# Reading a nanobody interface on APE_0207

The target is the UPF0148 protein APE_0207 from Aeropyrum, and the binder is a 124-residue nanobody, numbered sequentially along its chain. Every structure and outcome here is a computed prediction, untested by experiment.

Target: MGGEGPGSDDIVKKMAQLMMQGAVMLDKTCPADGLPLFKLKTGDVVCPVHGKVVIVASDEEARDVEVEEIIREVRYRAARNVMKGLEEDNVDTVSKWLGVLETAERILAIRRGSRQGQGSVRGEGRESK

Starting design: QVQLVESGGGLVQAGGSLTLSCVASGRTFSSYSMGWFRQAPGKEREFVAAIDPSGIYINYADSVKGRFTISRDDAKNTVYLQMNSLKPEETAVYYCAAFRIRGLFGGNIIIVYWGQGTQVTVSS

The predicted pose of the binder on its target:
């Protein structure tokens, strides 16, 4: 980022932009740079320098998050590929990518249901070892 | 996985200096960003300093800028925190942290590994 590091005018402007867009500054800071974290209306947590972040404390947790992010990316690309298939009048492309989209949505719904069925912890069991 | 062991804590008079060390065990120290955090009694753990894998991007909390220096020695798998002009309010357990940022399509994942901490006590 402009080479000045955290605390530069560019970072201050990014934080102001986040707040103007409705993000809520959290009490927690980014472990990589110490800047305040912000929660977007979407629920995403962002660092002004690193963008969207998901902070985990173990390789196992990281792998679990990576899988979920991959499925969300599949969902995004499937939707865009449906649009491309429509533009090309290619019913096979549309059909295939709608199937991919459906599968991705089902996987995400299952993962949400598992978390809402509660892991029998208080949800703040992030005291990783 | 990485294991972190801090050392160098102790009792020091206000205005004094102290150097903390953190030795990392495990593979790929050179790929981790390293940082220092501290936690005073009854307070939340707070950021002190961080240094990226290249050693070029260094961040400090405003309260320590100009007095603390973070550095790394990849040959020894060690990160250091030189603390000068220490103040009594900087009494805390200091934690070493290793973290890696992995880019994914819609965002980043920050993996953080913590050390056990080392006590720094600054007496007036």
């Amino acid at each position: 980022m402009g080479g000045e590091g955290p605390g530069s005018d560019d970072i201050v402007k990014k934080m102001a932009q986040l707040m103007m867009q409705g993000a809520v500054m959290l009490d927690k800071t980014c472990p990589a740079d110490g800047l305040p974290l912000f929660k977007l209306k979407t629920g995403d947590v962002v660092c002004p320098v690193h963008g969207k972040v998901v902070i985990v404390a173990s390789d196992e947790e990281a792998r679990d998050v990576e899988v979920e992010e991959i499925i969300r990316e599949v969902r995004y690309r499937a939707a865009r590929n449906v649009m491309k298939g429509l533009e090309e009048d290619n019913v096979d492309t549309v059909s295939k990518w709608l199937g991919v989209l459906e599968t991705a949505e089902r996987i995400l719904a299952i993962r949400r249901g598992s978390r809402q069925g509660q892991g029998s912890v208080r949800g703040e069991g992030r005291e990783s070892k | 996985q990485v294991q972190l062991v801090e050392s160098g804590g102790g009792l020091v008079q206000a205005g004094g200096s102290l150097t903390l060390s953190c030795v990392a065990s495990g593979r790929t120290f050179s790929s981790y960003s390293m940082g220092w955090f501290r936690q005073a009694p009854g307070k939340e753990r707070e950021f002190v300093a961080a240094i990226d894998p290249s050693g070029i991007y260094i961040n400090y909390a405003d309260s320590v800028k100009g007095r603390f220096t973070i550095s790394r020695d990849d040959a020894k798998n060690t990160v250091y925190l030189q603390m000068n002009s220490l103040k009594p309010e900087e009494t805390a357990v200091y934690y070493c942290a290793a973290f890696r940022i992995r880019g994914l399509f819609g965002g980043n994942i920050i993996i953080v590994y913590w050390g056990q901490g080392t006590q720094v006590t600054v007496s007036s």

The binder sits mainly on its CDR3 loop. Residues 108 to 112 pair their backbone with the target's Lys52 to Val56 strand, while Arg102, Leu104 and Phe105 meet the target helix carrying Glu66, Glu69 and Glu73. Binder Phe37, Phe47, Asn59 and Phe99 cover the target's Pro31 to Gly34 loop.

Each mutant is compared with the parent sequence, the best design so far.

## G106N

Gly106 in CDR3 only grazes target Glu73. Is the G106N mutant predicted to bind worse than the parent sequence?

Result: No, better, and it becomes the parent. Asn106 merely brushes target Lys52 and Glu69, so contacts explain little. Replacing a flexible glycine may steady the loop.

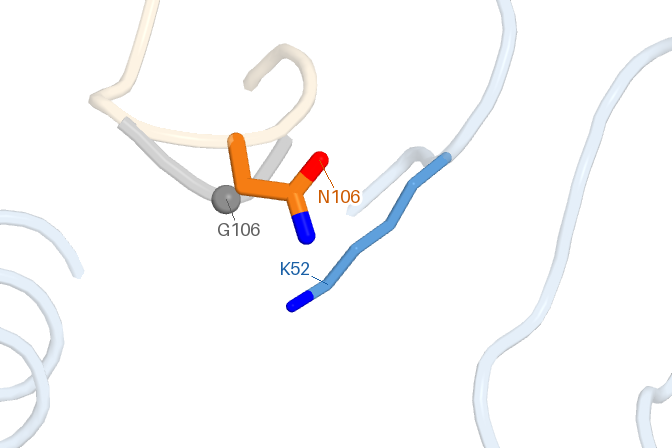
G106N near target Lys52, with the old side chain gray, the new one orange and target residues blue. Throughout, dashed lines are the polar contacts of just the one model drawn; the text counts only contacts that most of the models share.

## N106R/I111L/V112I

In CDR3, Asn106 brushes target Lys52 and Glu69, Ile111 rests on Val56, Ser58 and Ala62, and Val112 touches Pro31 and pairs with Val56. Is this mutant a predicted improvement or a regression?

Result: Neither, so the parent stays. Arg106 forms a salt bridge with target Glu73 and touches Tyr76, Leu111 trades Ala62 for Ala57, and Ile112 keeps valine's contacts. The effects may be small or may cancel.

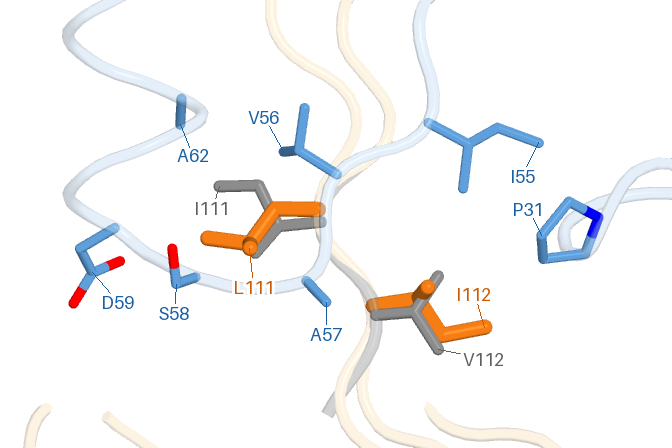
I111L and V112I around target Pro31, Val56, Ala57, Ser58 and Ala62.

## M34F/I109L/V112I

Met34 in CDR1 has no lasting target contact. In CDR3, Ile109 lies on target Ala62 and Val65, and Val112 meets Pro31 and Val56. With these swaps, does predicted binding go down?

Result: No, it goes up, and all three are carried forward. Leu109 additionally reaches target Val54, Val56 and Glu66, while Phe34 and Ile112 add no contacts. Fuller packing between strand and helix is a plausible cause, though no swap is isolated.

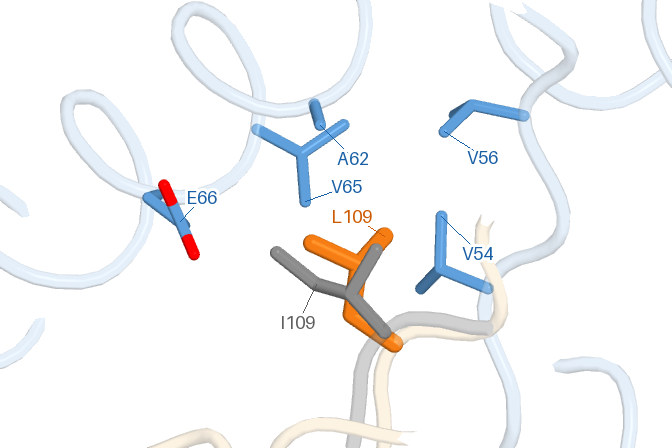
I109L among target Val54, Val56, Ala62, Val65 and Glu66.

## L109Y

Binder Leu109 nestles among target Val54, Val56, Ala62, Val65 and Glu66. Would tyrosine hurt its hold?

Result: Yes, it is predicted to hurt badly, and leucine stays. Tyr109 retains only Val54, binder Ile110 loses target Ile55, and binder Glu44 approaches the like-charged target Asp27. The ring is probably too bulky for this largely nonpolar groove.

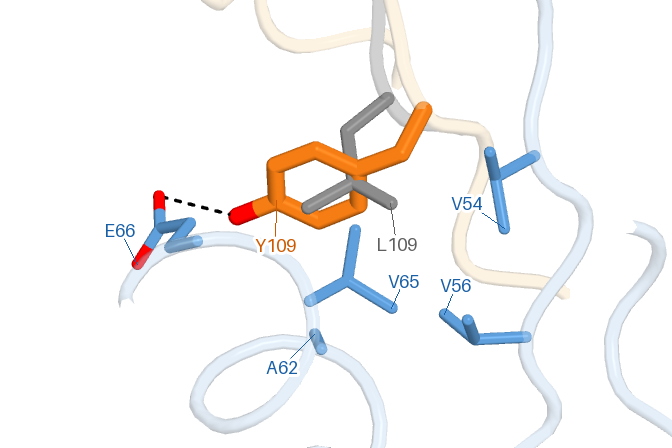
L109Y beside target Val54, Val56, Ala62, Val65 and Glu66.

## N106R

Binder Asn106 lightly touches target Lys52 and Glu69. Is arginine, on its own, expected to bind worse?

Result: No, equivalently, and asparagine remains. Arg106 again bridges to target Glu73, but an exposed charge pair may barely repay the cost of displacing water.

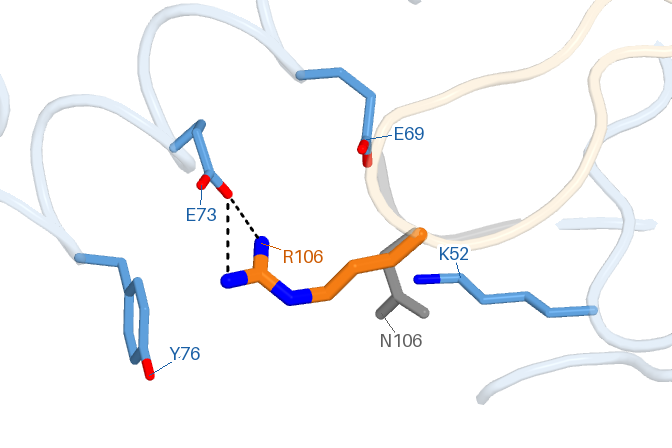
N106R near target Lys52, Glu69, Glu73 and Tyr76.

## F99I

Phe99 in CDR3 lies against target Pro31 and Ala32. For predicted binding, is isoleucine an improvement or a regression?

Result: An improvement, and it joins the parent sequence. Ile99 touches the same residues, while binder Asn59 loses a hydrogen bond to the target's Ala32 backbone. The smaller side chain may fit more comfortably, but the contacts do not show why.

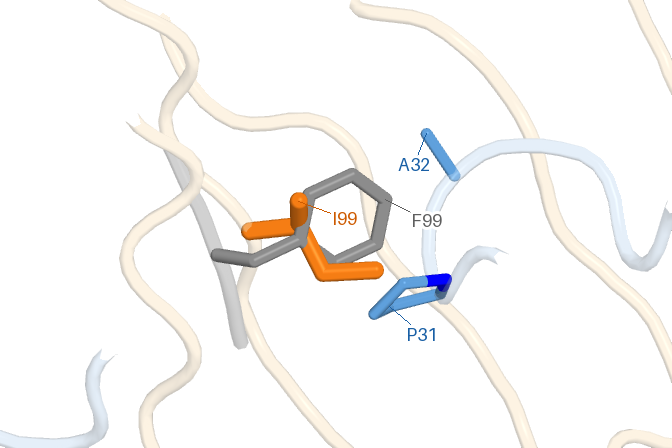
F99I against target Pro31 and Ala32.

## Y57N

Tyr57 in CDR2 has no persistent target partner. If asparagine replaces it, does modelled binding drop?

Result: No, it holds steady, and tyrosine stays. Asn57 finds no partner either, which probably explains the tie, although binder Phe47 gains contact with target Pro31.

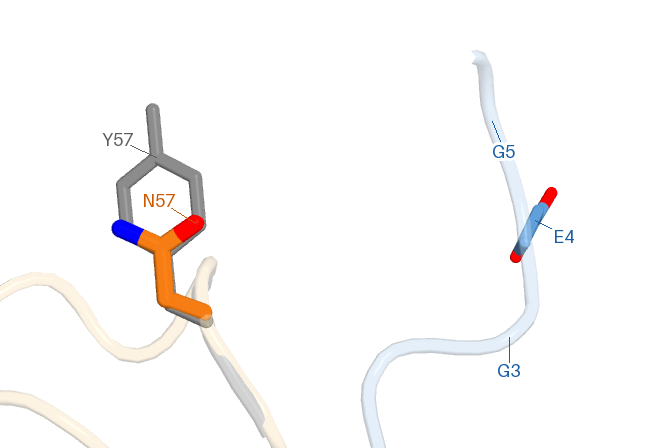
Y57N with target Gly3, Glu4 and Gly5.

## I99F/N106G/I111L

In CDR3, Ile99 covers target Pro31 and Ala32, Asn106 now makes a backbone hydrogen bond to Glu69, and Ile111 touches Val56 and Ala62. Would these swaps hurt?

Result: Yes, they are predicted to, and none is kept. Phe99 has the same partners, Gly106 loses the hydrogen bond, and Leu111 leaves target Ala62 for Ala57 and Ser58. Undoing two earlier gains could account for the decline without implicating Leu111.

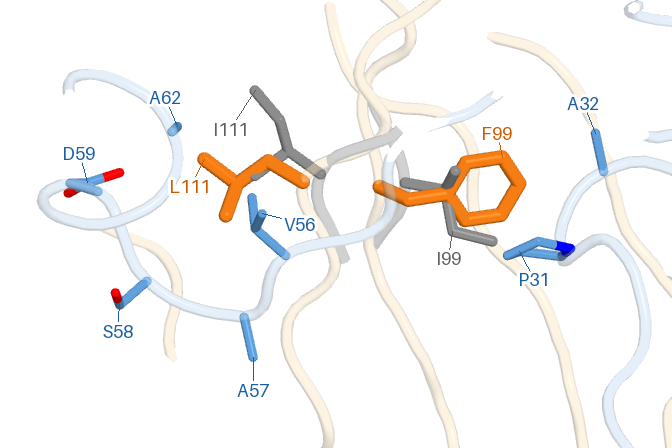
I111L and I99F near target Pro31, Ala32, Val56 and Ala62.

## N59I/R102L/N106Y

Asn59 in CDR2 touches target Asp33. In CDR3, Arg102 forms a salt bridge with Glu66, and the Asn106 backbone bonds to Glu69. Is this mutant predicted to bind worse?

Result: Yes, worse, so the parent stands. Ile59 still touches target Asp33, Leu102 scarcely reaches Glu66, and Tyr106 leans on Lys52 without the Glu69 bond. Losing polar partners for an acidic surface may be costly, but blame cannot be divided.

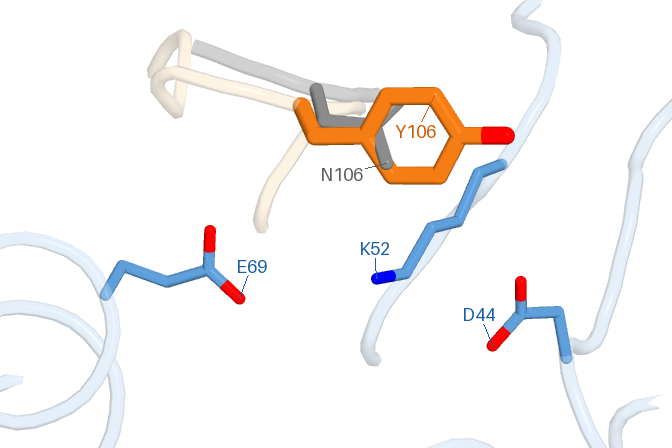
N106Y near target Asp44, Lys52 and Glu69.

## F105I

Phe105 in CDR3 lies across target Glu69, Ile70 and Glu73, its backbone bonded to Glu69. Is isoleucine a predicted step forward or back?

Result: Neither, and phenylalanine is retained. Ile105 loses target Ile70 but keeps the rest, suggesting that the ring is dispensable.

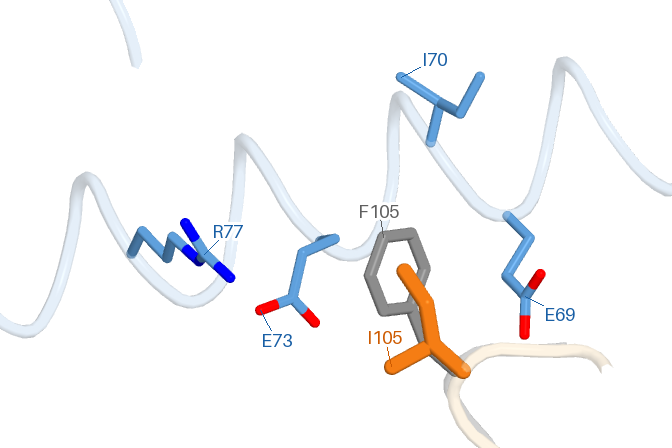
F105I along target Glu69, Ile70, Glu73 and Arg77.

## I56L

Ile56 in CDR2 makes no regular target contact. Does leucine lower predicted binding?

Result: No, it stays level, and the parent is unchanged. Leu56 is equally unengaged, so its shape probably matters little.

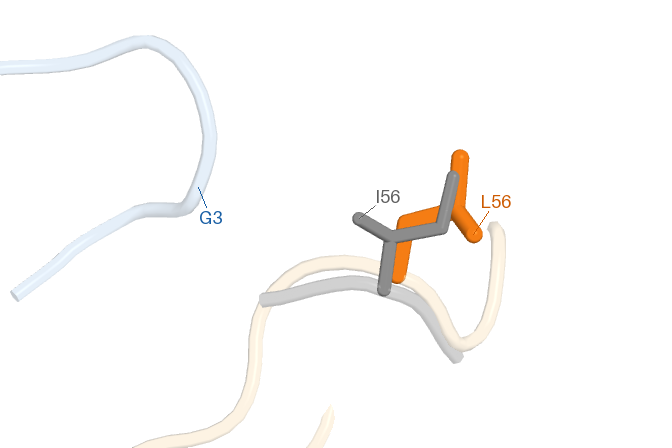
I56L with target Gly3.

## G107R

Gly107 in CDR3 just skims target Lys52. Would arginine weaken the binder's grip?

Result: No real effect is predicted, and glycine stays. Arg107 forms salt bridges with target Asp44 and Glu69 and touches Lys52 and Val54, while binder Ile110 loses target Pro31. Displacing water and immobilizing a long side chain may offset the gains.

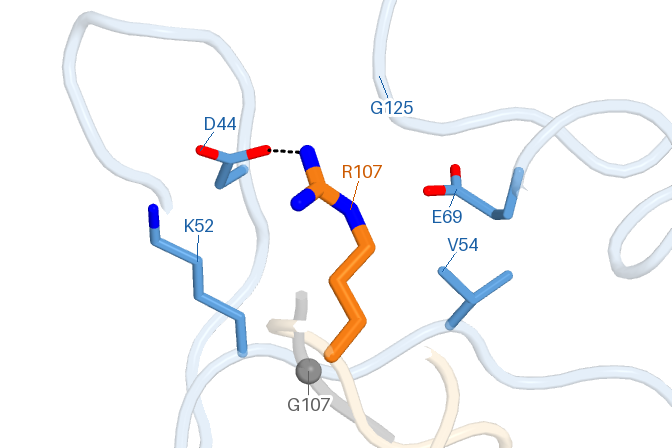
G107R among target Asp44, Lys52, Val54 and Glu69.

## N106S

Binder Asn106 holds target Glu69 through its backbone. Is the serine mutant expected to bind worse?

Result: No, about equally, and it is not adopted. Ser106 preserves that bond and adds one to target Lys52, so the exact side chain seems secondary.

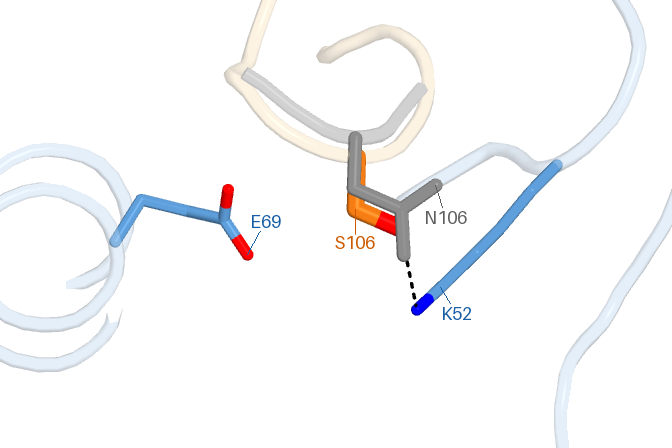
N106S beside target Lys52 and Glu69.

## Y57L/R102N/N108K

Binder Tyr57 is unengaged and Arg102 pairs with target Glu66. Asn108 in CDR3 hydrogen-bonds to the target's His50 backbone and pairs its own backbone with Lys52 and Val54. Does the prediction show improvement or regression?

Result: Neither, so the parent continues. Leu57 remains free, Asn102 hydrogen-bonds to target Glu66, and Lys108 keeps the strand pairing without the His50 bond. A neutral polar partner apparently can serve Glu66.

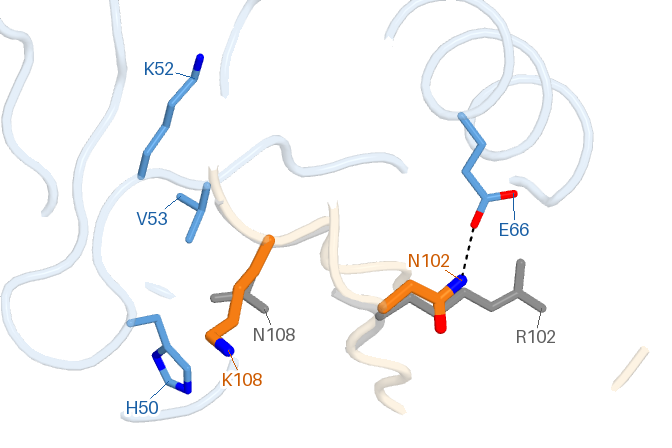
N108K and R102N near target His50, Lys52, Val53 and Glu66.

## Y57P/R102K/N106D

Binder Tyr57 lacks a steady partner, Arg102 bridges to target Glu66, and Asn106 bonds to Glu69. Do these swaps bring computed binding down?

Result: No, it holds, and the parent stays. Pro57 is unengaged, Lys102 keeps the salt bridge, and Asp106 exchanges the Glu69 bond for a bridge to target Lys52. One polar contact may compensate for the other.

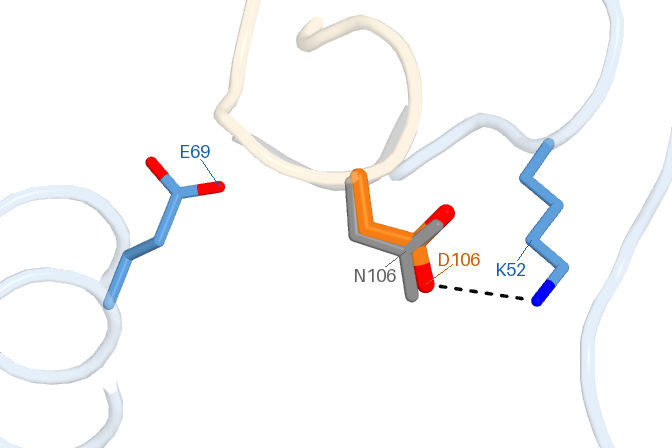
N106D beside target Lys52 and Glu69.

## R102E/F105L/N108D

In CDR3, Arg102 pairs with target Glu66, Phe105 covers Glu69, Ile70 and Glu73, and Asn108 bonds to His50, Lys52 and Val54. Would this combination hurt?

Result: Yes, binding is predicted to weaken, and the swaps are dropped. Glu102 puts negative charge beside target Glu66, Leu105 loses Ile70, and Asp108 loses the His50 bond. Those two contacts were lost before without harm, so repulsion is the leading suspect, though it is not isolated.

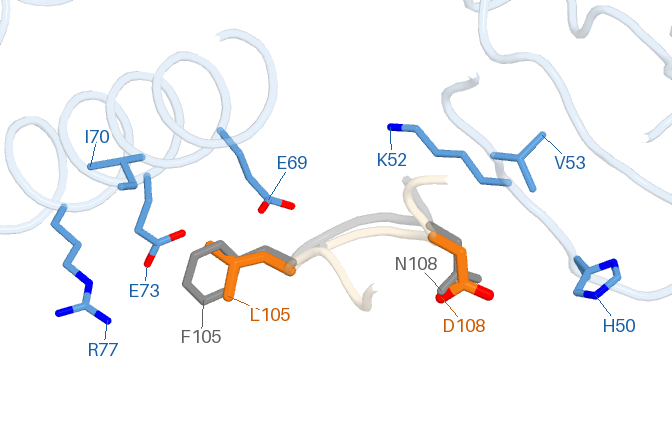
N108D and F105L near target His50, Lys52, Glu69, Ile70 and Glu73.

## Y57T

Binder Tyr57 still has no stable target contact. Is threonine predicted to bind worse?

Result: No, it is equivalent, and tyrosine remains. Thr57 also stays unengaged, consistent with a position outside the interface.

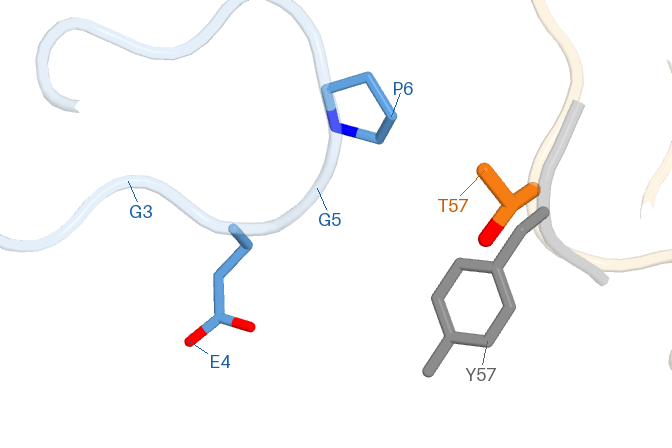
Y57T with target Gly3, Glu4, Gly5 and Pro6.

## What this target wants

The best design carries M34F/F99I/G106N/I109L/V112I. It is predicted to bind far better than the start, with a confidently modelled interface.

Final design: QVQLVESGGGLVQAGGSLTLSCVASGRTFSSYSFGWFRQAPGKEREFVAAIDPSGIYINYADSVKGRFTISRDDAKNTVYLQMNSLKPEETAVYYCAAIRIRGLFNGNLIIIYWGQGTQVTVSS

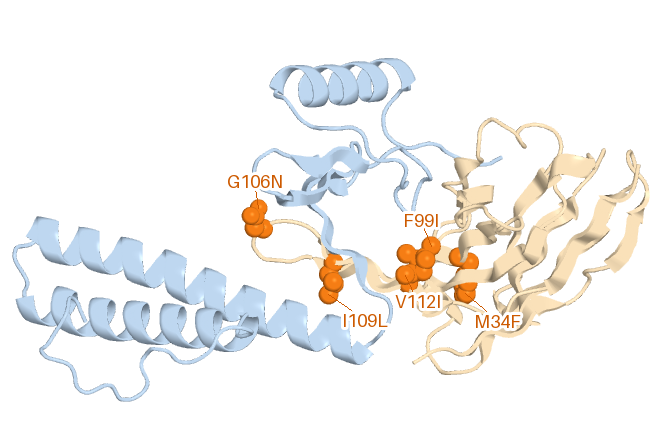
The final complex, with the target pale blue, the binder pale orange and side chains that differ from the start as orange spheres.

The predictions favor a CDR3 that pairs its backbone with target Lys52 to Val56 and supplies aliphatic side chains at binder positions 109 to 112. Leucine suits 109, between the target's strand and helix, while tyrosine there is strongly disfavored. At binder position 99, isoleucine is preferred to phenylalanine against target Pro31 and Ala32.

Along the acidic helix, they favor a positive or neutral hydrogen-bond donor at binder position 102, facing target Glu66. Leucine and glutamate there appear only in combinations predicted to bind worse, so both are best avoided. Binder position 105 accepts phenylalanine or isoleucine, and 106 favors a polar residue over glycine. Extra salt bridges from 106 or 107, and swaps at 56 or 57, bring no predicted gain.